The target is a protein tyrosine phosphatase from Acetobacteraceae, a type of enzyme that removes phosphate from phosphorylated tyrosine. Its binding partner here is a helical minibinder of 67 residues.

Target sequence: MSPSRPSFLFVCTGNICRSPLAEAAMRAEAERRGLRLDIDSAGTGSWHAGEAPDPRARATARRYGLDIDALSARQIEAADFERFTHILALDASHLHALRRLAPAEARAKITLLLDHLPGREGSDVDDPYFGPASGFEITWRDVSEACRHLAARTLDGP

Starting binder sequence: RRMSRAEFDKILENMTPEILDELRRYRGRQLKENEGYTDEQVEAELEKMSDPDVLYRVVEDFKLEGI

This is the structural model for those sequences.
């Protein structure tokens, strides 16, 4: 049988700031195309497991018409490498962690999110947690732009 | 890899009671779960976070493990 439809997992450390916004951005791109895809986010760490996204991330999503209040942080699992066709690291440290965690037989494409944004290849989505609230706008701009290109590359026909 | 002094100074400028409370919860849990500290021992260690050098290490660890 042909490969299943694309599915996407966005990964940062805590799964409360960067990856929930990336998840929302990609879900919006899928919805714009009339697609219902398996799109999720997870953390390399477990500290925030069970928590909603950071209030500043939630406020940022709302300003752009998106609701992430019901998301709940979780740690990445071995099963994720089978479930998702694409796993997007928010920064280089996440990329390294994912490649160490991936089973040898995993088929998921593990890439840095900003590699999909022309002109930003190799760059990180900076962690806004310890900065001013305006850093969440920068995070949103980075993830939404990257997801727009990722969606065009992965969801649009020739 | 290591947080620079300039980066830490920026973090201090933006520190809020909410973020500091989260750091204290993170450190307290770490001490209990990984080191076996009692509640009294945890509180004594958390009081040391008023020292910028202690806070620096907690923030650095939290960036790697908690966010």
């Amino acid at each position: 049988m042909s490969p299943s439809r694309p599915s996407f997992l966005f990964v940062c450390t805590g799964n409360i700031c960067r990856s929930p916004l990336a998840e929302a951005a990609m879900r919006a791109e899928a919805e714009r195309r009339g697609l219902r895809l398996d799109i999720d986010s997870a953390g390399t760490g477990s500290w925030h497991a069970g928590e909603a996204p950071d209030p500043r991330a939630r406020a940022t999503a709302r300003r752009y018409g998106l609701d992430i209040d019901a998301l709940s942080a979780r740690q990445i699992e071995a099963a994720d490498f089978e479930r998702f066709t694409h796993i997007l690291a928010l920064d280089a440290s996440h990329l390294h962690a994912l490649r160490r965690l991936a089973p040898a037989e995993a088929r998921a494409k593990i890439t840095l999110l900003l590699d999909h944004l022309p002109g930003r290849e190799g760059s990180d989505v900076d962690d806004p947690y310890f900065g001013p609230a305006s850093g969440f706008e920068i995070t949103w701009r980075d993830v939404s732009e990257a997801c727009r290109h990722l969606a065009a590359r992965t969801l649009d026909g020739p | 890899r290591r947080m620079s002094r300039a980066e830490f100074d920026k973090i201090l400028e933006n520190m809020t009671p909410e973020i500091l409370d989260e750091l204290r919860r993170y450190r307290g849990r770490q001490l209990k779960e990984n080191e076996g500290y009692t509640d009294e021992q945890v509180e004594a260690e958390l009081e040391k976070m008023s020292d910028p050098d202690v806070l620096y290490r907690v923030v650095e660890d939290f960036k790697l493990e908690g966010i």

The site on the target consists mostly of loops, which carry Thr13 and Gly14; Gly45, Trp47, His48 and Glu51; and Asp127, Tyr129, Phe130, Gly131 and Pro132. Arg18 and Arg56 come from helices. The binder meets this surface with its first, second and fourth helices and its C-terminus. All structures and binding effects here are model predictions, and experiments might show something different.

Each mutant is built on the reference, the best binder so far, which at first is the starting design.

With lysine in place of Tyr26 and tyrosine in place of Phe62, binding is expected to fall sharply relative to the reference. In the reference, both residues lie against the target's Trp47, and Phe62, on helix 4, also reaches Tyr129 and Phe130. The mutant has no reliable placement on the target. Losing a ring at position 26 or adding a hydroxyl among the aromatics could each be responsible.

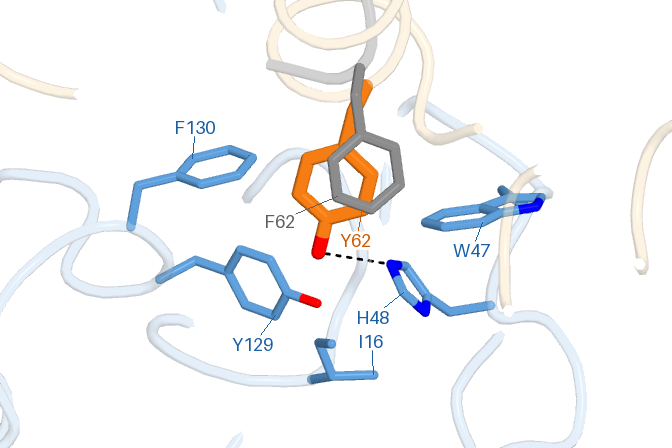
Tyrosine in place of Phe62 near the target's Trp47, Tyr129 and Phe130, with the old side chain gray, the new one orange and target residues blue. Each close-up shows one of several predicted models, with close polar atoms joined by dashes; the text goes by what most predictions agree on, which may be fewer bonds.

When valine in place of Asn14, tyrosine in place of Ile19, leucine in place of Arg29 and serine in place of Ile67 are modeled together, the complex is strongly destabilized. The original residues touch the target's Gly131, Tyr129, Phe130 and Trp47, and the backbone of Ile67 hydrogen-bonds to that of the target's Gly14. The mutant's position is uncertain, and no single substitution can be blamed.

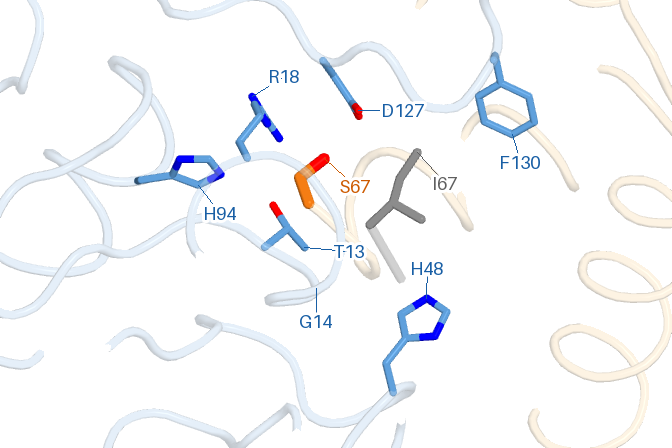
Serine in place of Ile67, overlaid on the reference pose, near the target's Gly14, Arg18, Asp127 and Phe130.

The mutant with glutamine in place of Leu23 and glutamate in place of Ile67 is predicted to bind far worse than the reference, and no dependable complex emerges. Both original side chains rest on the target's Phe130, and Ile67 also on Tyr129. Polar replacements may cover these rings poorly, though their separate effects are unknown.

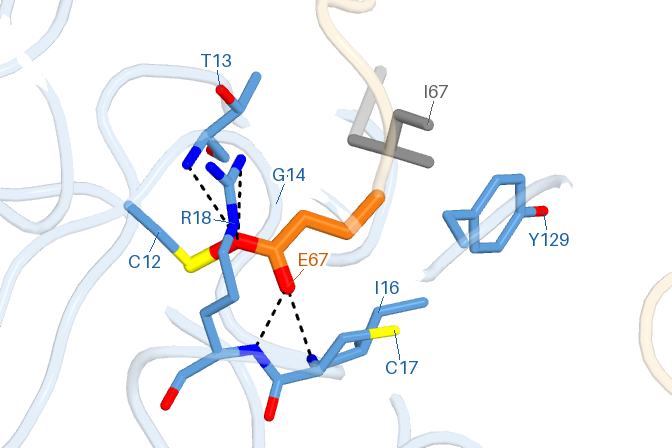
Glutamate in place of Ile67 near the target's Thr13, Gly14, Arg18 and Tyr129.

Asparagine in place of Gly66 probably makes a worse binder, according to the prediction. The glycine, at the end of helix 4, hydrogen-bonds through its backbone to the target's His48. Asparagine also bonds to His48 and packs against it and Trp47, while the binder's Ile67 trades its backbone bond with the target's Gly14 for one with Arg18. Farther off, the binder's Ile19 loses Tyr129 and its Arg25 loses Trp47. Making room for a side chain seems to shift the binder at a net cost.

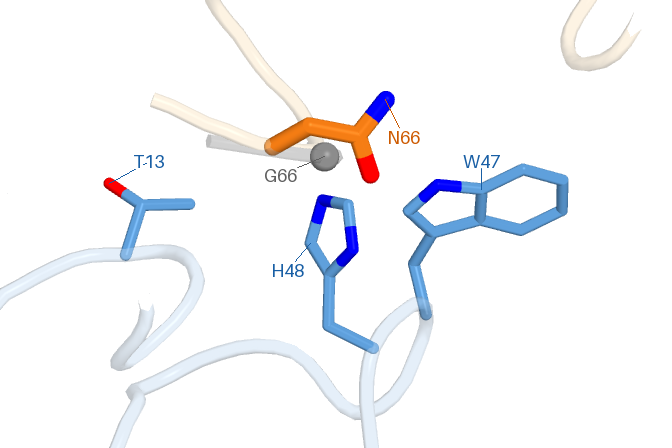
Asparagine in place of Gly66 beside the target's Thr13, Trp47 and His48.

Leucine in place of Phe62 greatly weakens predicted binding and leaves the binder without a convincing pose. Phenylalanine spans the target's Trp47, Tyr129 and Phe130. Leucine is hydrophobic too, but smaller and not flat, so this position probably depends on the particular fit of the phenyl ring.

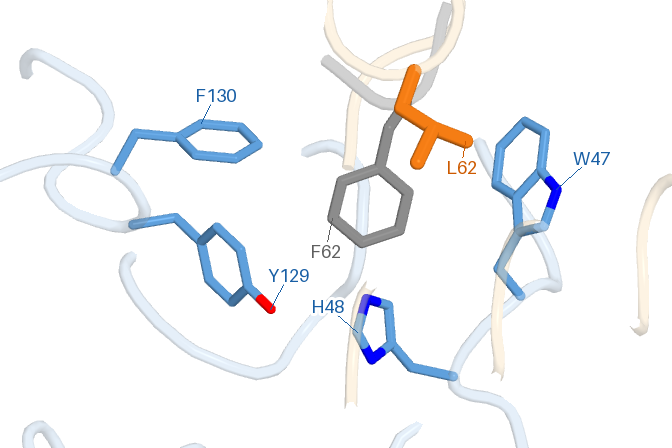
Leucine in place of Phe62 among the target's Trp47, His48, Tyr129 and Phe130.

One would expect the mutant with glutamate in place of Leu64 and serine in place of Ile67 to bind more tightly than the reference. Position 64 only grazes the target's Thr13, before and after. Serine gives up the isoleucine's contact with Phe130 and its backbone bond to Gly14, but stays against Tyr129 and gains a hydrogen bond to the target's Asp127. A small hydroxyl side chain plausibly suits that carboxylate, although neither substitution is tested alone. The earlier mutant containing Ser67 presumably suffered from its other changes. This mutant becomes the reference, carrying Glu64 and Ser67 forward.

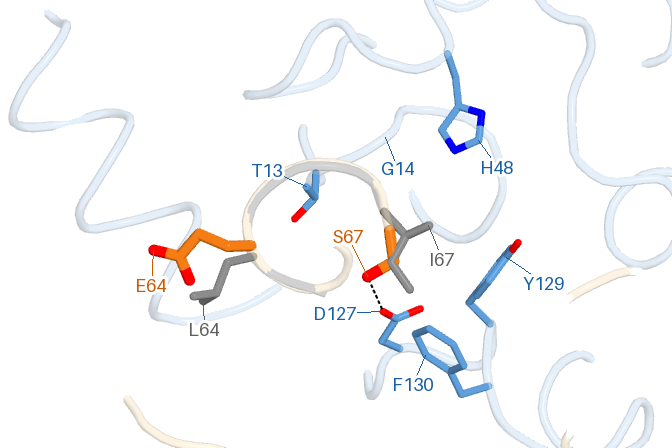
Serine in place of Ile67 and glutamate in place of Leu64, near the target's Thr13, Asp127 and Tyr129.

With leucine in place of Ile11 and methionine in place of Ile19, binding is expected to drop far below that of the reference. Position 11, on helix 1, still touches the target's Phe130, and position 19, on helix 2, still touches Tyr129 and Phe130. The contacts do not explain the loss.

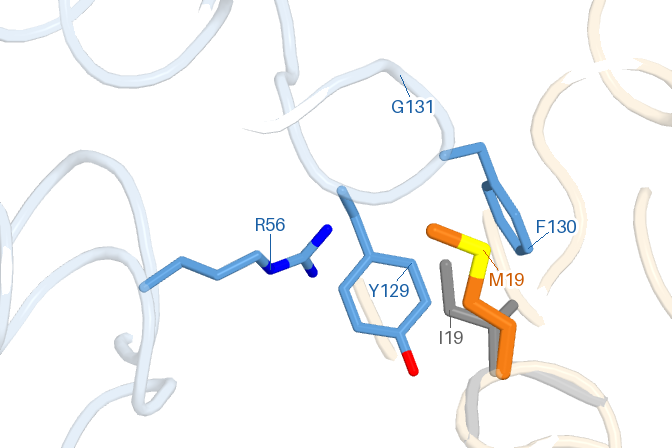
Methionine in place of Ile19 near the target's Arg56, Tyr129 and Phe130.

Modeling tyrosine in place of Ile11, serine in place of Arg25, isoleucine in place of Tyr26 and histidine in place of Arg29 severely destabilizes the complex, which has no well-defined arrangement. The substitutions on helix 2 shorten side chains that lie on the target's Trp47, while tyrosine adds bulk where Ile11 meets Phe130. Either lost coverage or crowding could contribute.

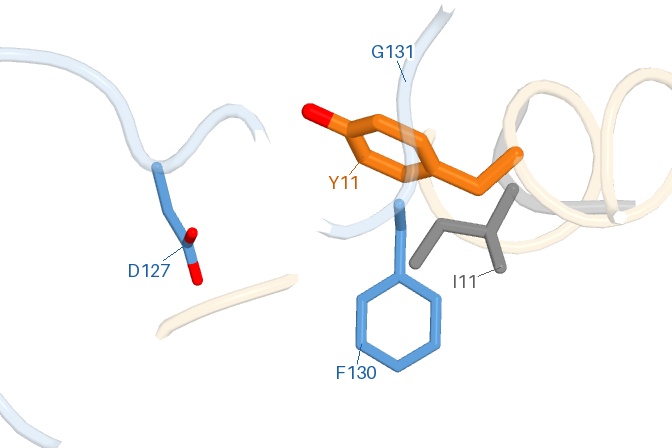
Tyrosine in place of Ile11, overlaid on the reference pose, near the target's Asp127, Phe130 and Gly131.

Versus the reference, the mutant with phenylalanine in place of Ile19 is computed to bind much worse. Isoleucine fits against the target's Tyr129 and Phe130, whereas the mutant cannot be placed with confidence. An additional ring may be the wrong shape for this space, even with aromatic neighbors.

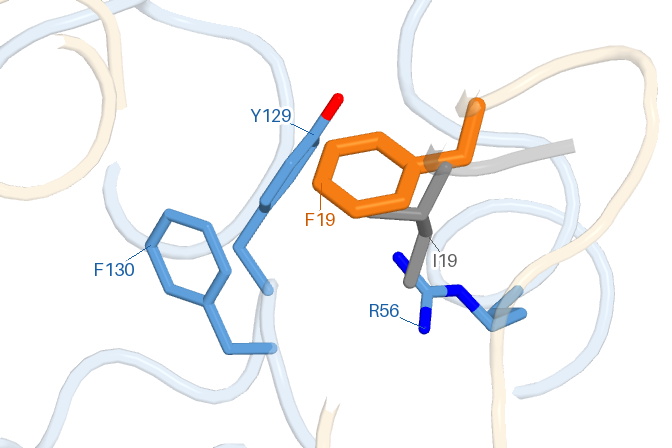
Phenylalanine in place of Ile19 near the target's Arg56, Tyr129 and Phe130.

Aspartate in place of Asn14, lysine in place of Arg29, valine in place of Phe62 and aspartate in place of Glu65 together give what is predicted to be a far worse binder, with no trustworthy pose. In the reference, Asn14 touches the target's Gly131, Arg29 touches Trp47, and Glu65 is peripheral. Removing the Phe62 ring from the target's aromatic cluster is a likely cause, given the leucine result, but it is not isolated here.

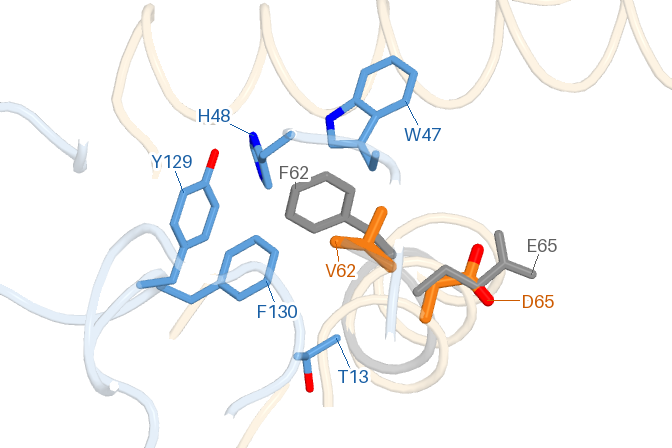
Valine in place of Phe62 and aspartate in place of Glu65, overlaid on the reference pose, near the target's Thr13, Trp47, Tyr129 and Phe130.

Aspartate in place of Ile19 sharply weakens modeled binding. It keeps contact with the target's Phe130 but loses Tyr129, and a new contact between the binder's Met15 and Phe130 does not compensate. A short, charged side chain is probably a poor match for a surface that the branched hydrocarbon of isoleucine fits.

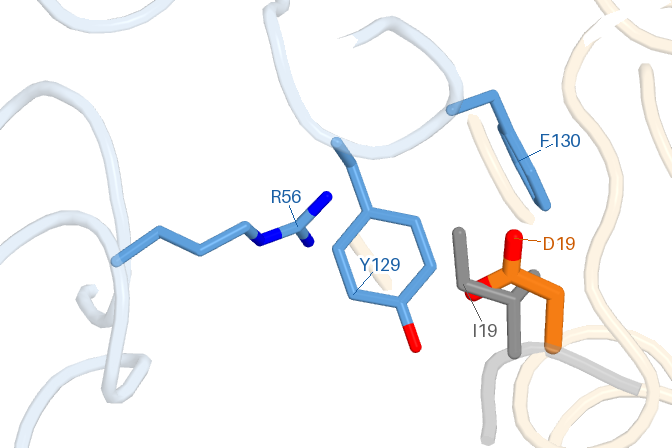
Aspartate in place of Ile19 near the target's Arg56, Tyr129 and Phe130.

One would expect isoleucine in place of Glu22 to make binding much weaker than in the reference. The glutamate, on helix 2, hydrogen-bonds to the target's Trp47 while sitting near the similarly charged Glu51. Isoleucine removes that possible repulsion, but it forms no such bond and only brushes Trp47 and Tyr129. The binder's Ile19 also slips off Tyr129. The hydrogen bond appears to be worth more than the charge relief.

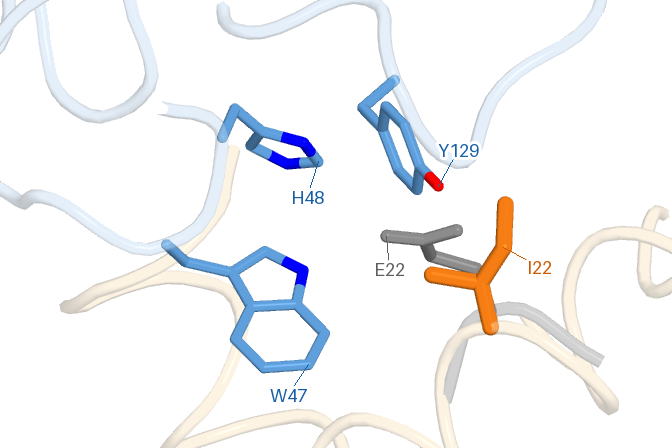
Isoleucine in place of Glu22 near the target's Trp47, His48 and Tyr129.

With leucine in place of Ile19, binding is expected to decrease steeply relative to the reference. Leucine touches the same target residues, Tyr129 and Phe130, so the contacts offer no explanation. Because the two side chains are isomers, the position of the branch may matter, either at the interface or within the binder.

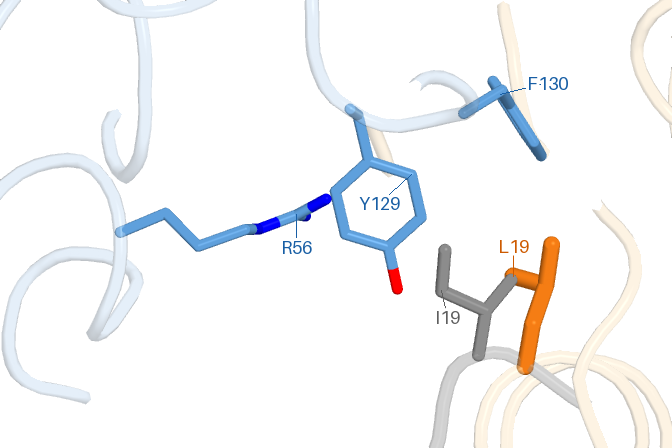
Leucine in place of Ile19 near the target's Arg56, Tyr129 and Phe130.

When phenylalanine in place of Ile19, threonine in place of Glu22, glutamine in place of Arg29 and glutamine in place of Glu65 are modeled, the complex is greatly destabilized. Phe19 touches the target's Tyr129 and Phe130, but Thr22 lies against His48 and lacks the glutamate's bond to Trp47. New polar links appear: Gln29 to the target's Ser46, the binder's Arg25 to Glu51 and the Trp47 backbone, and the binder's Gly66 backbone to Trp47. Meanwhile the binder's Leu23 and Val59 leave Phe130, and its Asn14 leaves Gly131. The added links apparently cannot repay the lost packing.

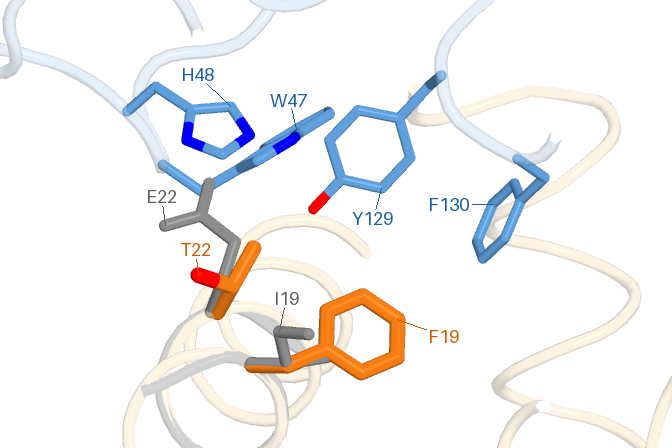
Threonine in place of Glu22 and phenylalanine in place of Ile19, with the reference binder overlaid on the new pose, near the target's Trp47, His48, Tyr129 and Phe130.

Versus the reference, the mutant with threonine in place of Arg29 is predicted to bind better. Threonine preserves the packing against the target's Trp47, and the binder's Arg25, one helical turn away, gains a salt bridge with the target's Glu51. Removing a long, positively charged neighbor may free Arg25 to reach it. This mutant becomes the reference, adding Thr29.

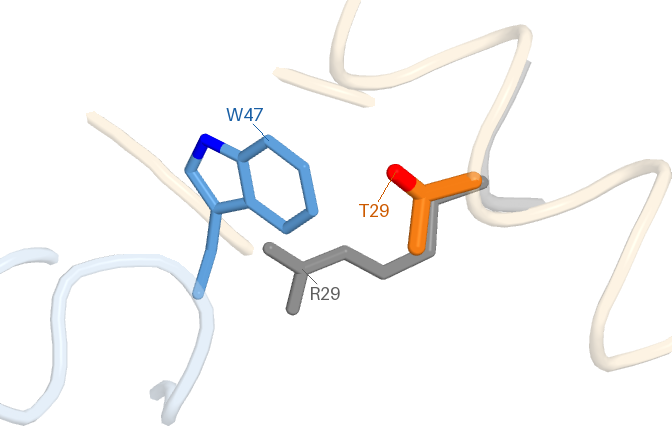
Threonine in place of Arg29 beside the target's Trp47.

Valine in place of Ile11, tyrosine in place of Asn14, arginine in place of Lys63 and arginine in place of Glu65 together yield a probably better binder in the model. Val11 and Arg63 stay on the target's Phe130, and Arg65 remains marginal, near Thr13 and Gly45. Tyr14 extends the asparagine's contact with Gly131 to Pro132, and aromatic rings often pack well on proline. The binder's Ser67 gains a backbone hydrogen bond to the target's Gly14, while the salt bridge from Arg25 to Glu51 disappears. The improvement belongs to the set as a whole, and all four substitutions are kept.

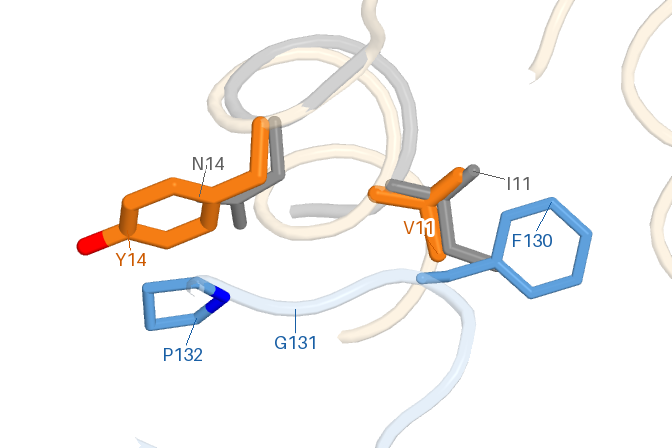
Tyrosine in place of Asn14 and valine in place of Ile11, near the target's Phe130, Gly131 and Pro132.

This mutant is the best design overall, with a confidently modeled interface and much better predicted binding than the starting design. It differs from the start by Val11, Tyr14, Thr29, Arg63, Glu64, Arg65 and Ser67.

Final binder sequence: RRMSRAEFDKVLEYMTPEILDELRRYRGTQLKENEGYTDEQVEAELEKMSDPDVLYRVVEDFRERGS

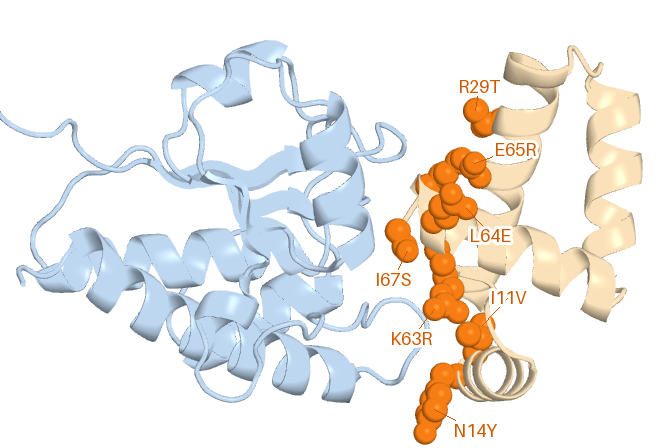
The whole final complex, with the target pale blue, the binder pale orange and side chains that differ from the start shown as orange spheres.

The predictions favor a binder that fits closely around the target's Trp47, Tyr129 and Phe130. Binder position 62 prefers phenylalanine, which touches all three, and position 19 prefers isoleucine, over even leucine. Val11, Leu23, Val59 and the long side chain of Arg63 complete the cover on Phe130. At Trp47, the favored arrangement is a hydrogen-bonding glutamate at position 22, with packing from Arg25, Tyr26 and a compact threonine at 29.

Toward the edges, glycine at 66 is preferred over asparagine beside the target's His48. A serine at 67 that bonds to Asp127 and a tyrosine at 14 that reaches Pro132 both appear in improved designs, though only alongside other substitutions. The salt bridge to Glu51 seems optional. The predictions argue against reshaping or charging position 19, shrinking position 62, making position 22 hydrophobic, and gaining polar contacts at the expense of packing on Tyr129 and Phe130.